Engineer: This site on a putative gamma-glutamylcyclotransferase from Aspergillaceae mixes greasy helical side chains, charged loops and strand backbone. How does a minibinder cover the nonpolar parts without leaving polar groups unpaired?

The target sequence is: MADGNQPSLMVRKFIAASKNPPKLTEKRRAFRKQFYFFYGTLMDPATLARVLQRDRAPDVRPATTVGPRLKLWGEYPARPKGSGNEVIRGVACMIESQEEADRLAAYETEMYAVKGCPIYFDDGEDSGGLTFYWVGDESLLREGTFDLKDWLLRG

The starting binder is: MLTREERKEIVYEVADDVFIKRGGEEIPEEIAEVLFMFLSELVEEGKISDEEMIRMVKVLAKAYIDSGGGLEISEDNLSEEDKEFLKEVDKRVQ

Modelled complex:
Amino acid sequence: MADGNQPSLMVRKFIAASKNPPKLTEKRRAFRKQFYFFYGTLMDPATLARVLQRDRAPDVRPATTVGPRLKLWGEYPARPKGSGNEVIRGVACMIESQEEADRLAAYETEMYAVKGCPIYFDDGEDSGGLTFYWVGDESLLREGTFDLKDWLLRG
Amino acid sequence: MLTREERKEIVYEVADDVFIKRGGEEIPEEIAEVLFMFLSELVEEGKISDEEMIRMVKVLAKAYIDSGGGLEISEDNLSEEDKEFLKEVDKRVQ
């Protein structure tokens, strides 16, 4: 039967307008501060402070994200490409400058890249943010779990 | 009362949050500009408040993503509360 239910006028107008958007001569390229989610060595506040080169300890908040099950590259955790529904425990911290973001990228090396992810803080707040994921050869990854305490004891 | 530039910054920030959480990338700038122009006009005309504008950004961004970037209009993943809010706003903009 013909369905008399239509999307709202606002949705229809917006979708129609978005099919022929204005031409922008200038793209937004300015840095914007964002939460980053960490599930490996950067969960350690001292390590994170050193990498970020902050004057004081960064405000590291316990949180979870959702994604594919983590694997290992050697002793390091690696979020594989793709999607998944696993709850991943970690921490999040606000990254406040392009320089800090660059230092994180250098610490993670070219074997990791940044992507967006949801961040669910333990206090019930949620936010969008960024996280590092593996972009190297998937065959280098193996099953296993990362333990921050074990990592810190070795160093 | 927000200024026009403050509204633009807020629209971009809120839309980015929705896009990053659902799809892992920022909103395309052209689409964010459409959202801003569309909603800022309604605020300037007094048809929605700044708070309602923020809520509309979230709702329209979700609808855009669920519609595959405008390929097929869908409200299927909007909550009952969001749909009711859209109906309320529709009455004001006629």

Analyst: Each round tests substitutions on the best design so far, the incumbent. Every structure and binding effect here is computed, not measured.

Engineer: What does I73N do in a binder loop?

Analyst: Predicted binding is about the same, so the start remains the incumbent. Neither version is placed reliably on the target, leaving no contacts to interpret.

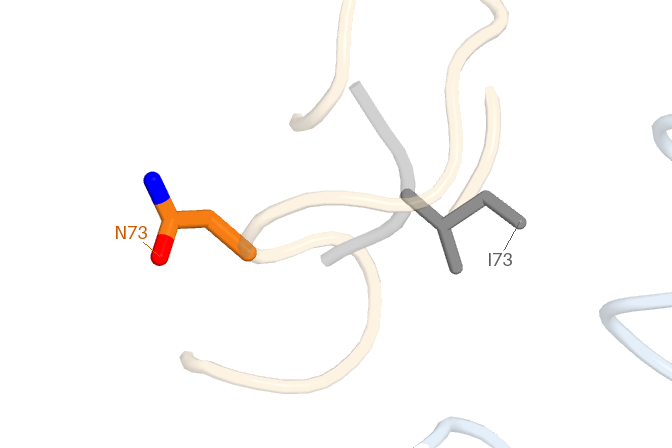
I73N, with the old binder overlaid on the new pose, shows the old side chain gray and the new orange; target residues, blue in close-ups, are too distant to appear. The close-ups each come from a single predicted structure, whose polar contacts are dashed; the text goes by what most predictions agree on, which may be fewer bonds.

Engineer: What about E26D in a loop, with helical E33Q, L60V and L86K?

Analyst: That design is less likely to bind, by the model, and is dropped. Its placement is uncertain, so the cause is too.

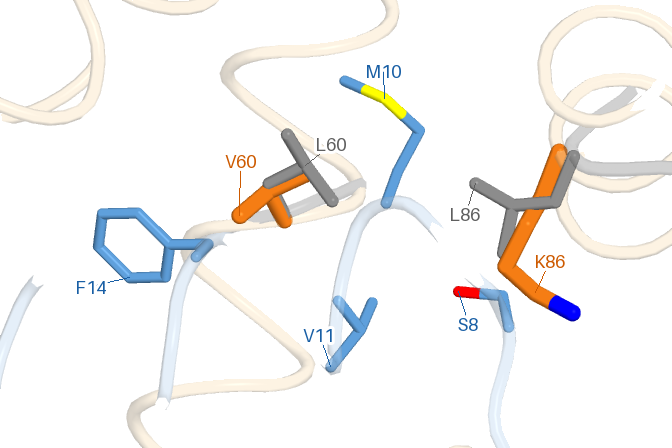
L86K and L60V are shown with target S8, M10, V11 and F14.

Engineer: And E29D in helix 2 with V93W in helix 4?

Analyst: The prediction hardly moves, and the start stays. There is still no dependable binding geometry.

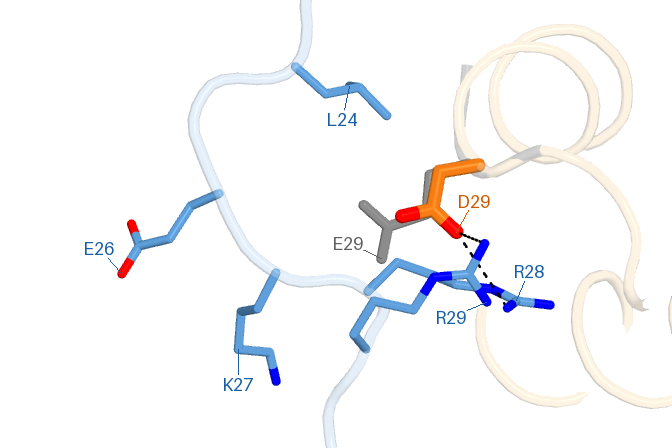
E29D is shown with target L24, K27, R28 and R29.

Engineer: How do K8E in helix 1 and G24E in the following loop fare?

Analyst: They bring a predicted gain and are carried forward. The binder now has a defined position. Its E8 forms a salt bridge with target K27, while its E24 pairs with target K115 and makes a backbone hydrogen bond to G116. Acids plausibly suit these lysines, but neither substitution is tested alone.

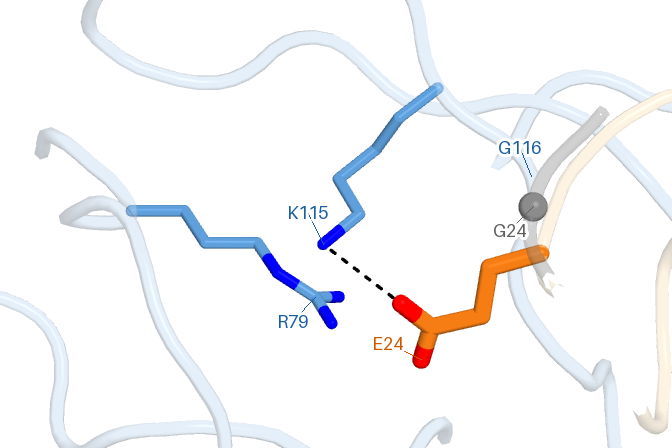
G24E is shown with target R79, K115 and G116.

Engineer: What happens when E24K reverses that loop charge?

Analyst: Expected affinity is essentially unchanged, and E24 stays. Lysine gives up the K115 pairing and only grazes target G116, while binder I20 gains contacts with target C117 and L130. Either these compensate or the salt bridge matters little.

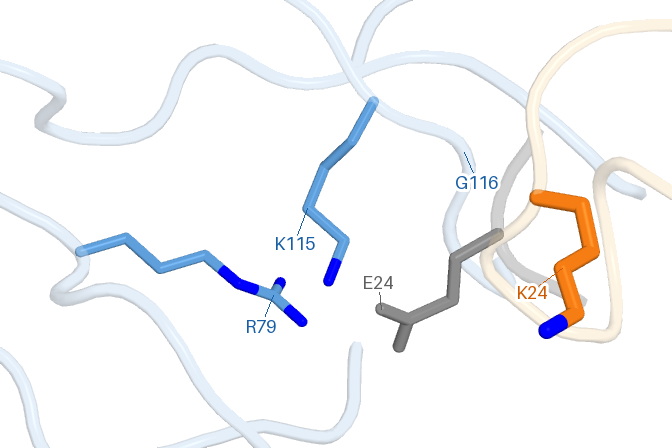
E24K is shown with target R79, K115 and G116.

Engineer: And I20L, in helix 1?

Analyst: It is predicted to strengthen binding greatly and joins the incumbent. Isoleucine lies against target G116, G128 and G129. Leucine also reaches Q34 and L130, and its backbone hydrogen-bonds to that of C117. Moving the side-chain branch outward may let it settle better against these strands. The predicted gain comes despite binder E24 losing its salt bridge.

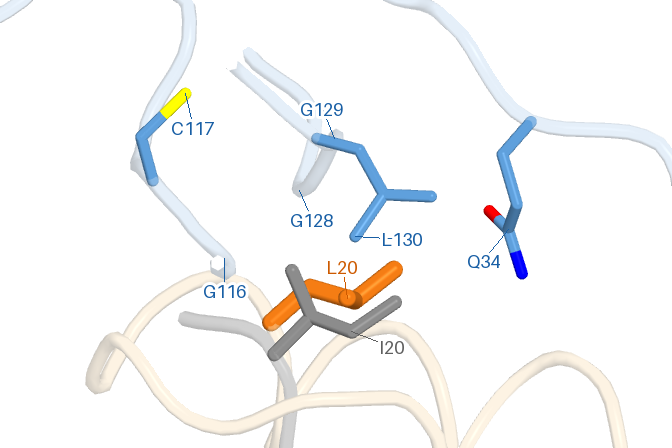
I20L is shown with target Q34, G116, C117, G128, G129 and L130.

Engineer: What does the loop substitution E75L do?

Analyst: Predicted binding is weaker, so E75 stays. Glutamate touches target P7 and hydrogen-bonds to the S8 backbone. Leucine keeps P7 and adds V11 but cannot make that bond. The missing bond or a poor fit for leucine could be responsible.

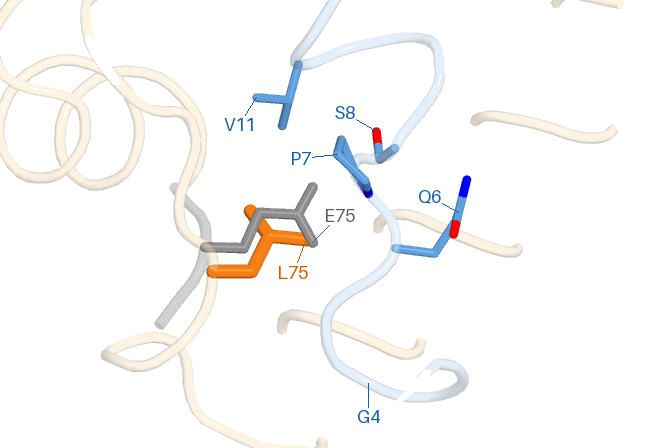
E75L is shown with target P7, S8 and V11.

Engineer: How about F38L in helix 2?

Analyst: The binder is about as likely to bind, by the model, and the incumbent stands. Leucine keeps target M10 and F14 while losing K13, suggesting this greasy patch does not require an aromatic partner.

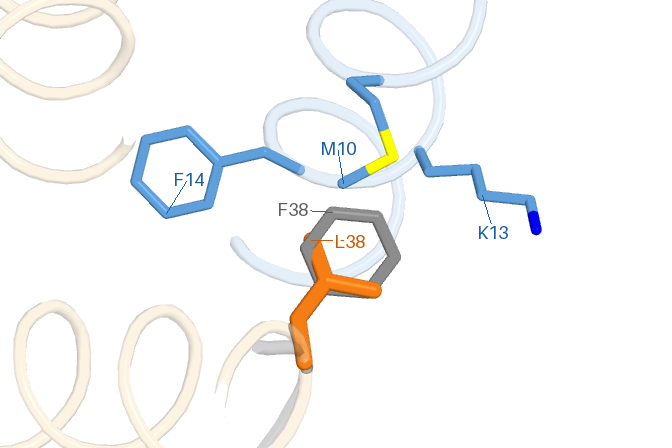
F38L is shown with target M10, K13 and F14.

Engineer: And L86F with K87P, both in helix 4?

Analyst: They are expected to reduce affinity and are discarded. Binder L86 rests on target S8 and V11, whereas phenylalanine meets M10, and packing elsewhere on P7, V11 and I15 is lost. Position 87 has no lasting contact either way, but proline could distort the helix.

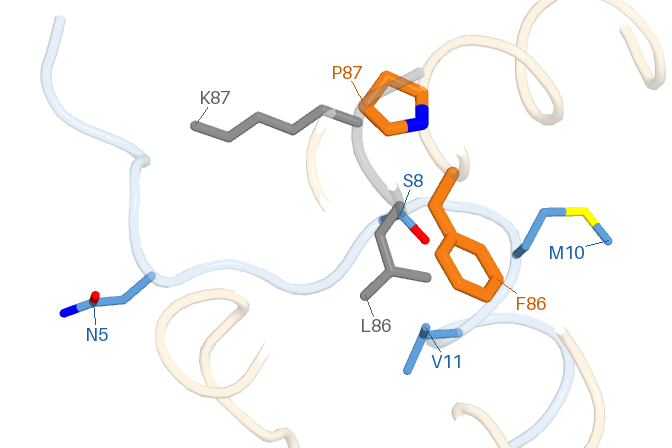
L86F and K87P are shown with target S8, M10 and V11.

Engineer: What comes of K21V in helix 1 with L60Y in helix 3?

Analyst: A large predicted loss, so neither is kept. Binder K21 forms a salt bridge with target D126 and lies along S127 and G128; valine has no charge and only brushes the strands. Binder L60 covers target V11 and F14, whereas tyrosine leaves F14 and hydrogen-bonds to the M10 backbone. Either change could carry the cost.

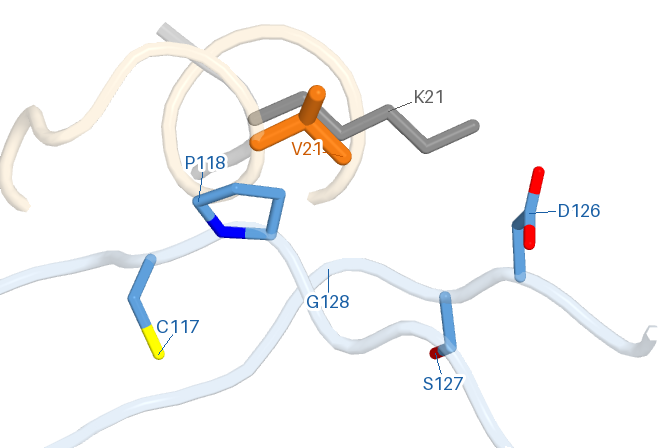
K21V is shown with target C117, P118, D126, S127 and G128.

Engineer: What about E26S in a loop and Q94D at the binder's tail?

Analyst: Predicted binding holds level, and the incumbent remains. Serine loses glutamate's hydrogen bond and packing with target Q34, while position 94 skims target L9 either way. A new salt bridge from binder E9 to target R32 may compensate.

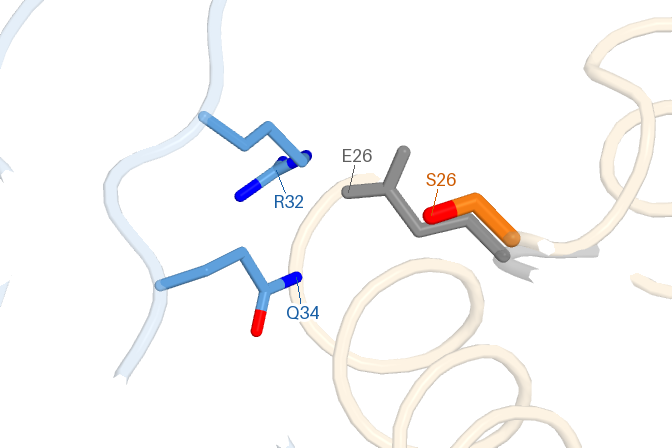
E26S is shown with target R32 and Q34.

Engineer: And E29K in helix 2 with G70P in a loop?

Analyst: The pair is predicted to weaken binding and is set aside. Binder position 29 shifts from target R28 to R29 and A30, putting a positive charge among arginines. Proline, like the glycine before it, makes only glancing contact, and packing elsewhere on target V11, I15 and S18 disappears. Repulsion and a reshaped loop are both plausible causes.

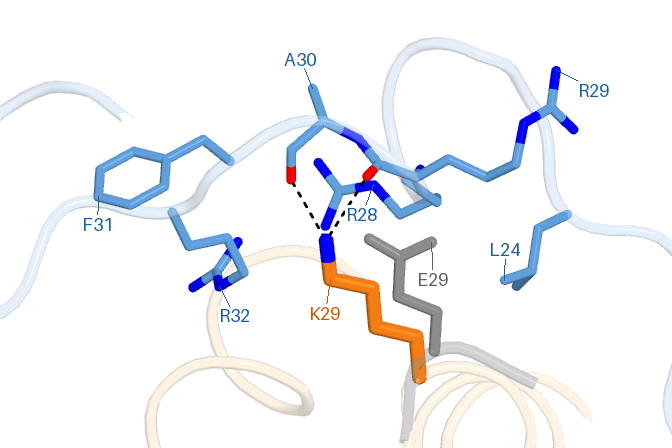
E29K is shown with target R28, R29, A30 and R32.

Engineer: How does R22E in helix 1 fare with E29D, M37L and F38L in helix 2?

Analyst: Together they are expected to enhance affinity, and all enter the incumbent. Where binder E29 leans on target R28, D29 forms salt bridges with R29 and R32. Binder position 22 still has no stable partner, L37 now grazes target P22, and L38 retains target M10, K13 and F14. Charge pairing is a tempting explanation, but E29D is never isolated, and its earlier combination with V93W leaves the prediction level.

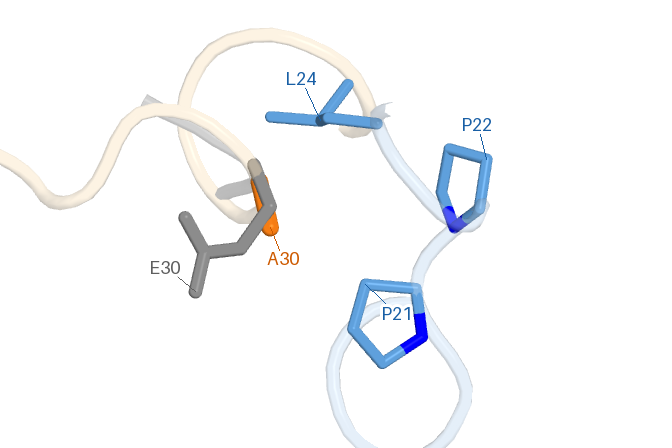
E30A is shown with target P21, P22 and L24.

Engineer: There is also E30A in helix 2 with E75K in a loop, the round just before that set, made on the previous incumbent. How does it compare?

Analyst: Expected affinity is about the same, so neither is carried into that set. Alanine keeps glutamate's contacts with target P21 and L24. Lysine loses target P7 and the S8 hydrogen bond, so losing that bond does not by itself explain E75L. A salt bridge regained between binder D16 and target R29 may compensate.

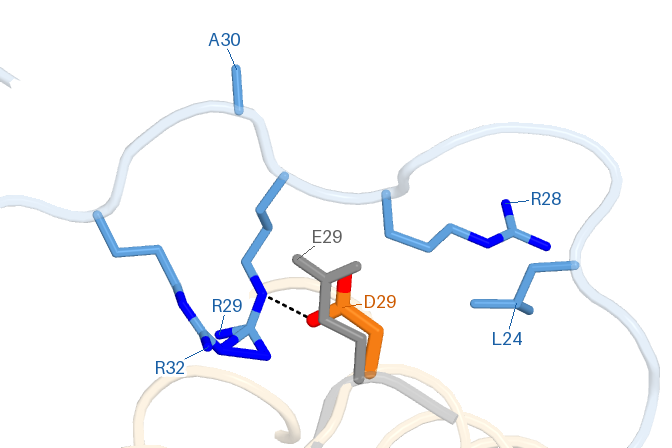
E29D is shown with target L24, R28, R29 and R32.

Engineer: On the incumbent carrying D29, what do D17T, L38Y, L60I and V93H do, one in each helix?

Analyst: Predicted binding is far weaker, and they are rejected. Binder T17 preserves the hydrogen bond to target G128. However, Y38 loses target F14, I60 loses target M10 and V11, and H93 loses target L9. Binder L20 also gives up its backbone bond to target C117. Poorer coverage of the greasy helix may contribute, though no substitution can be singled out.

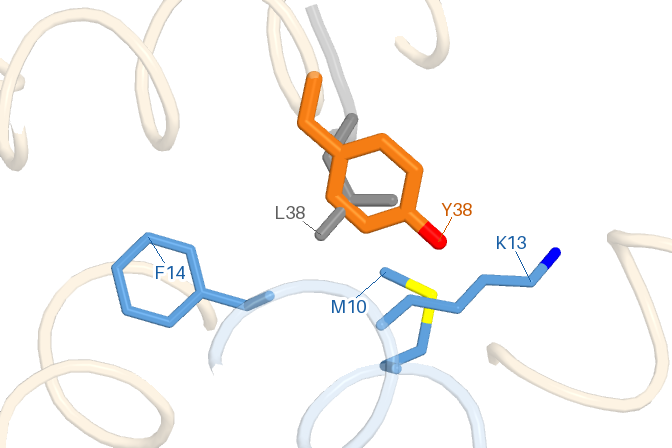
L38Y is shown with target M10, K13 and F14.

Engineer: Which design is best overall?

Analyst: The one carrying K8E, I20L, R22E, G24E, E29D, M37L and F38L. It is far more likely to bind than the start, by the model, and its interface is confidently predicted.

Its sequence is: MLTREEREEIVYEVADDVFLKEGEEEIPDEIAEVLFLLLSELVEEGKISDEEMIRMVKVLAKAYIDSGGGLEISEDNLSEEDKEFLKEVDKRVQ

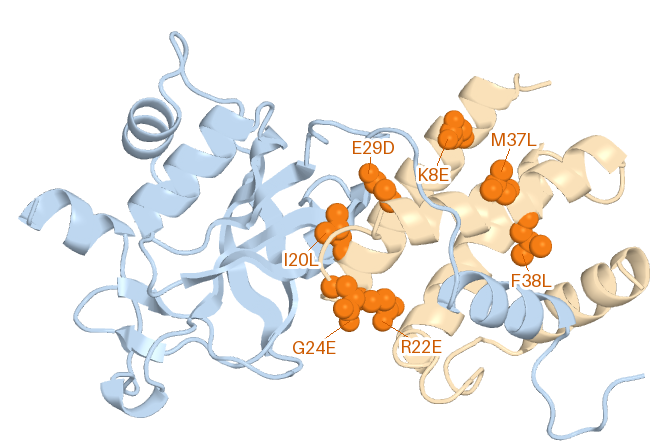
The final complex shows the target in pale blue and the binder in pale orange, with side chains that differ from the start as orange spheres.

Engineer: What does this target want from a binder?

Analyst: At the strands, the predictions favor leucine at binder position 20, the only substitution with an isolated predicted gain. It fits against target G116, G128, G129 and L130, with its backbone bonded to C117. Beside it, binder K21 supplies a long, positive partner for target D126.

On the target helix, they favor nonpolar cover for M10, V11 and F14, provided by binder leucines 38, 60 and 86, along with I31, V34 and V93. Near target R28, R29 and R32, they favor acids, here binder E8, D16, D29 and E33. Binder positions 24, 26 and 30 appear more tolerant.

The predictions disfavor leucine at binder position 75. With less certainty, because these substitutions come in groups, they also argue against valine at 21, lysine at 29, tyrosine at 38 or 60, beta-branched residues at 60, replacing L86, and proline at 70 or 87.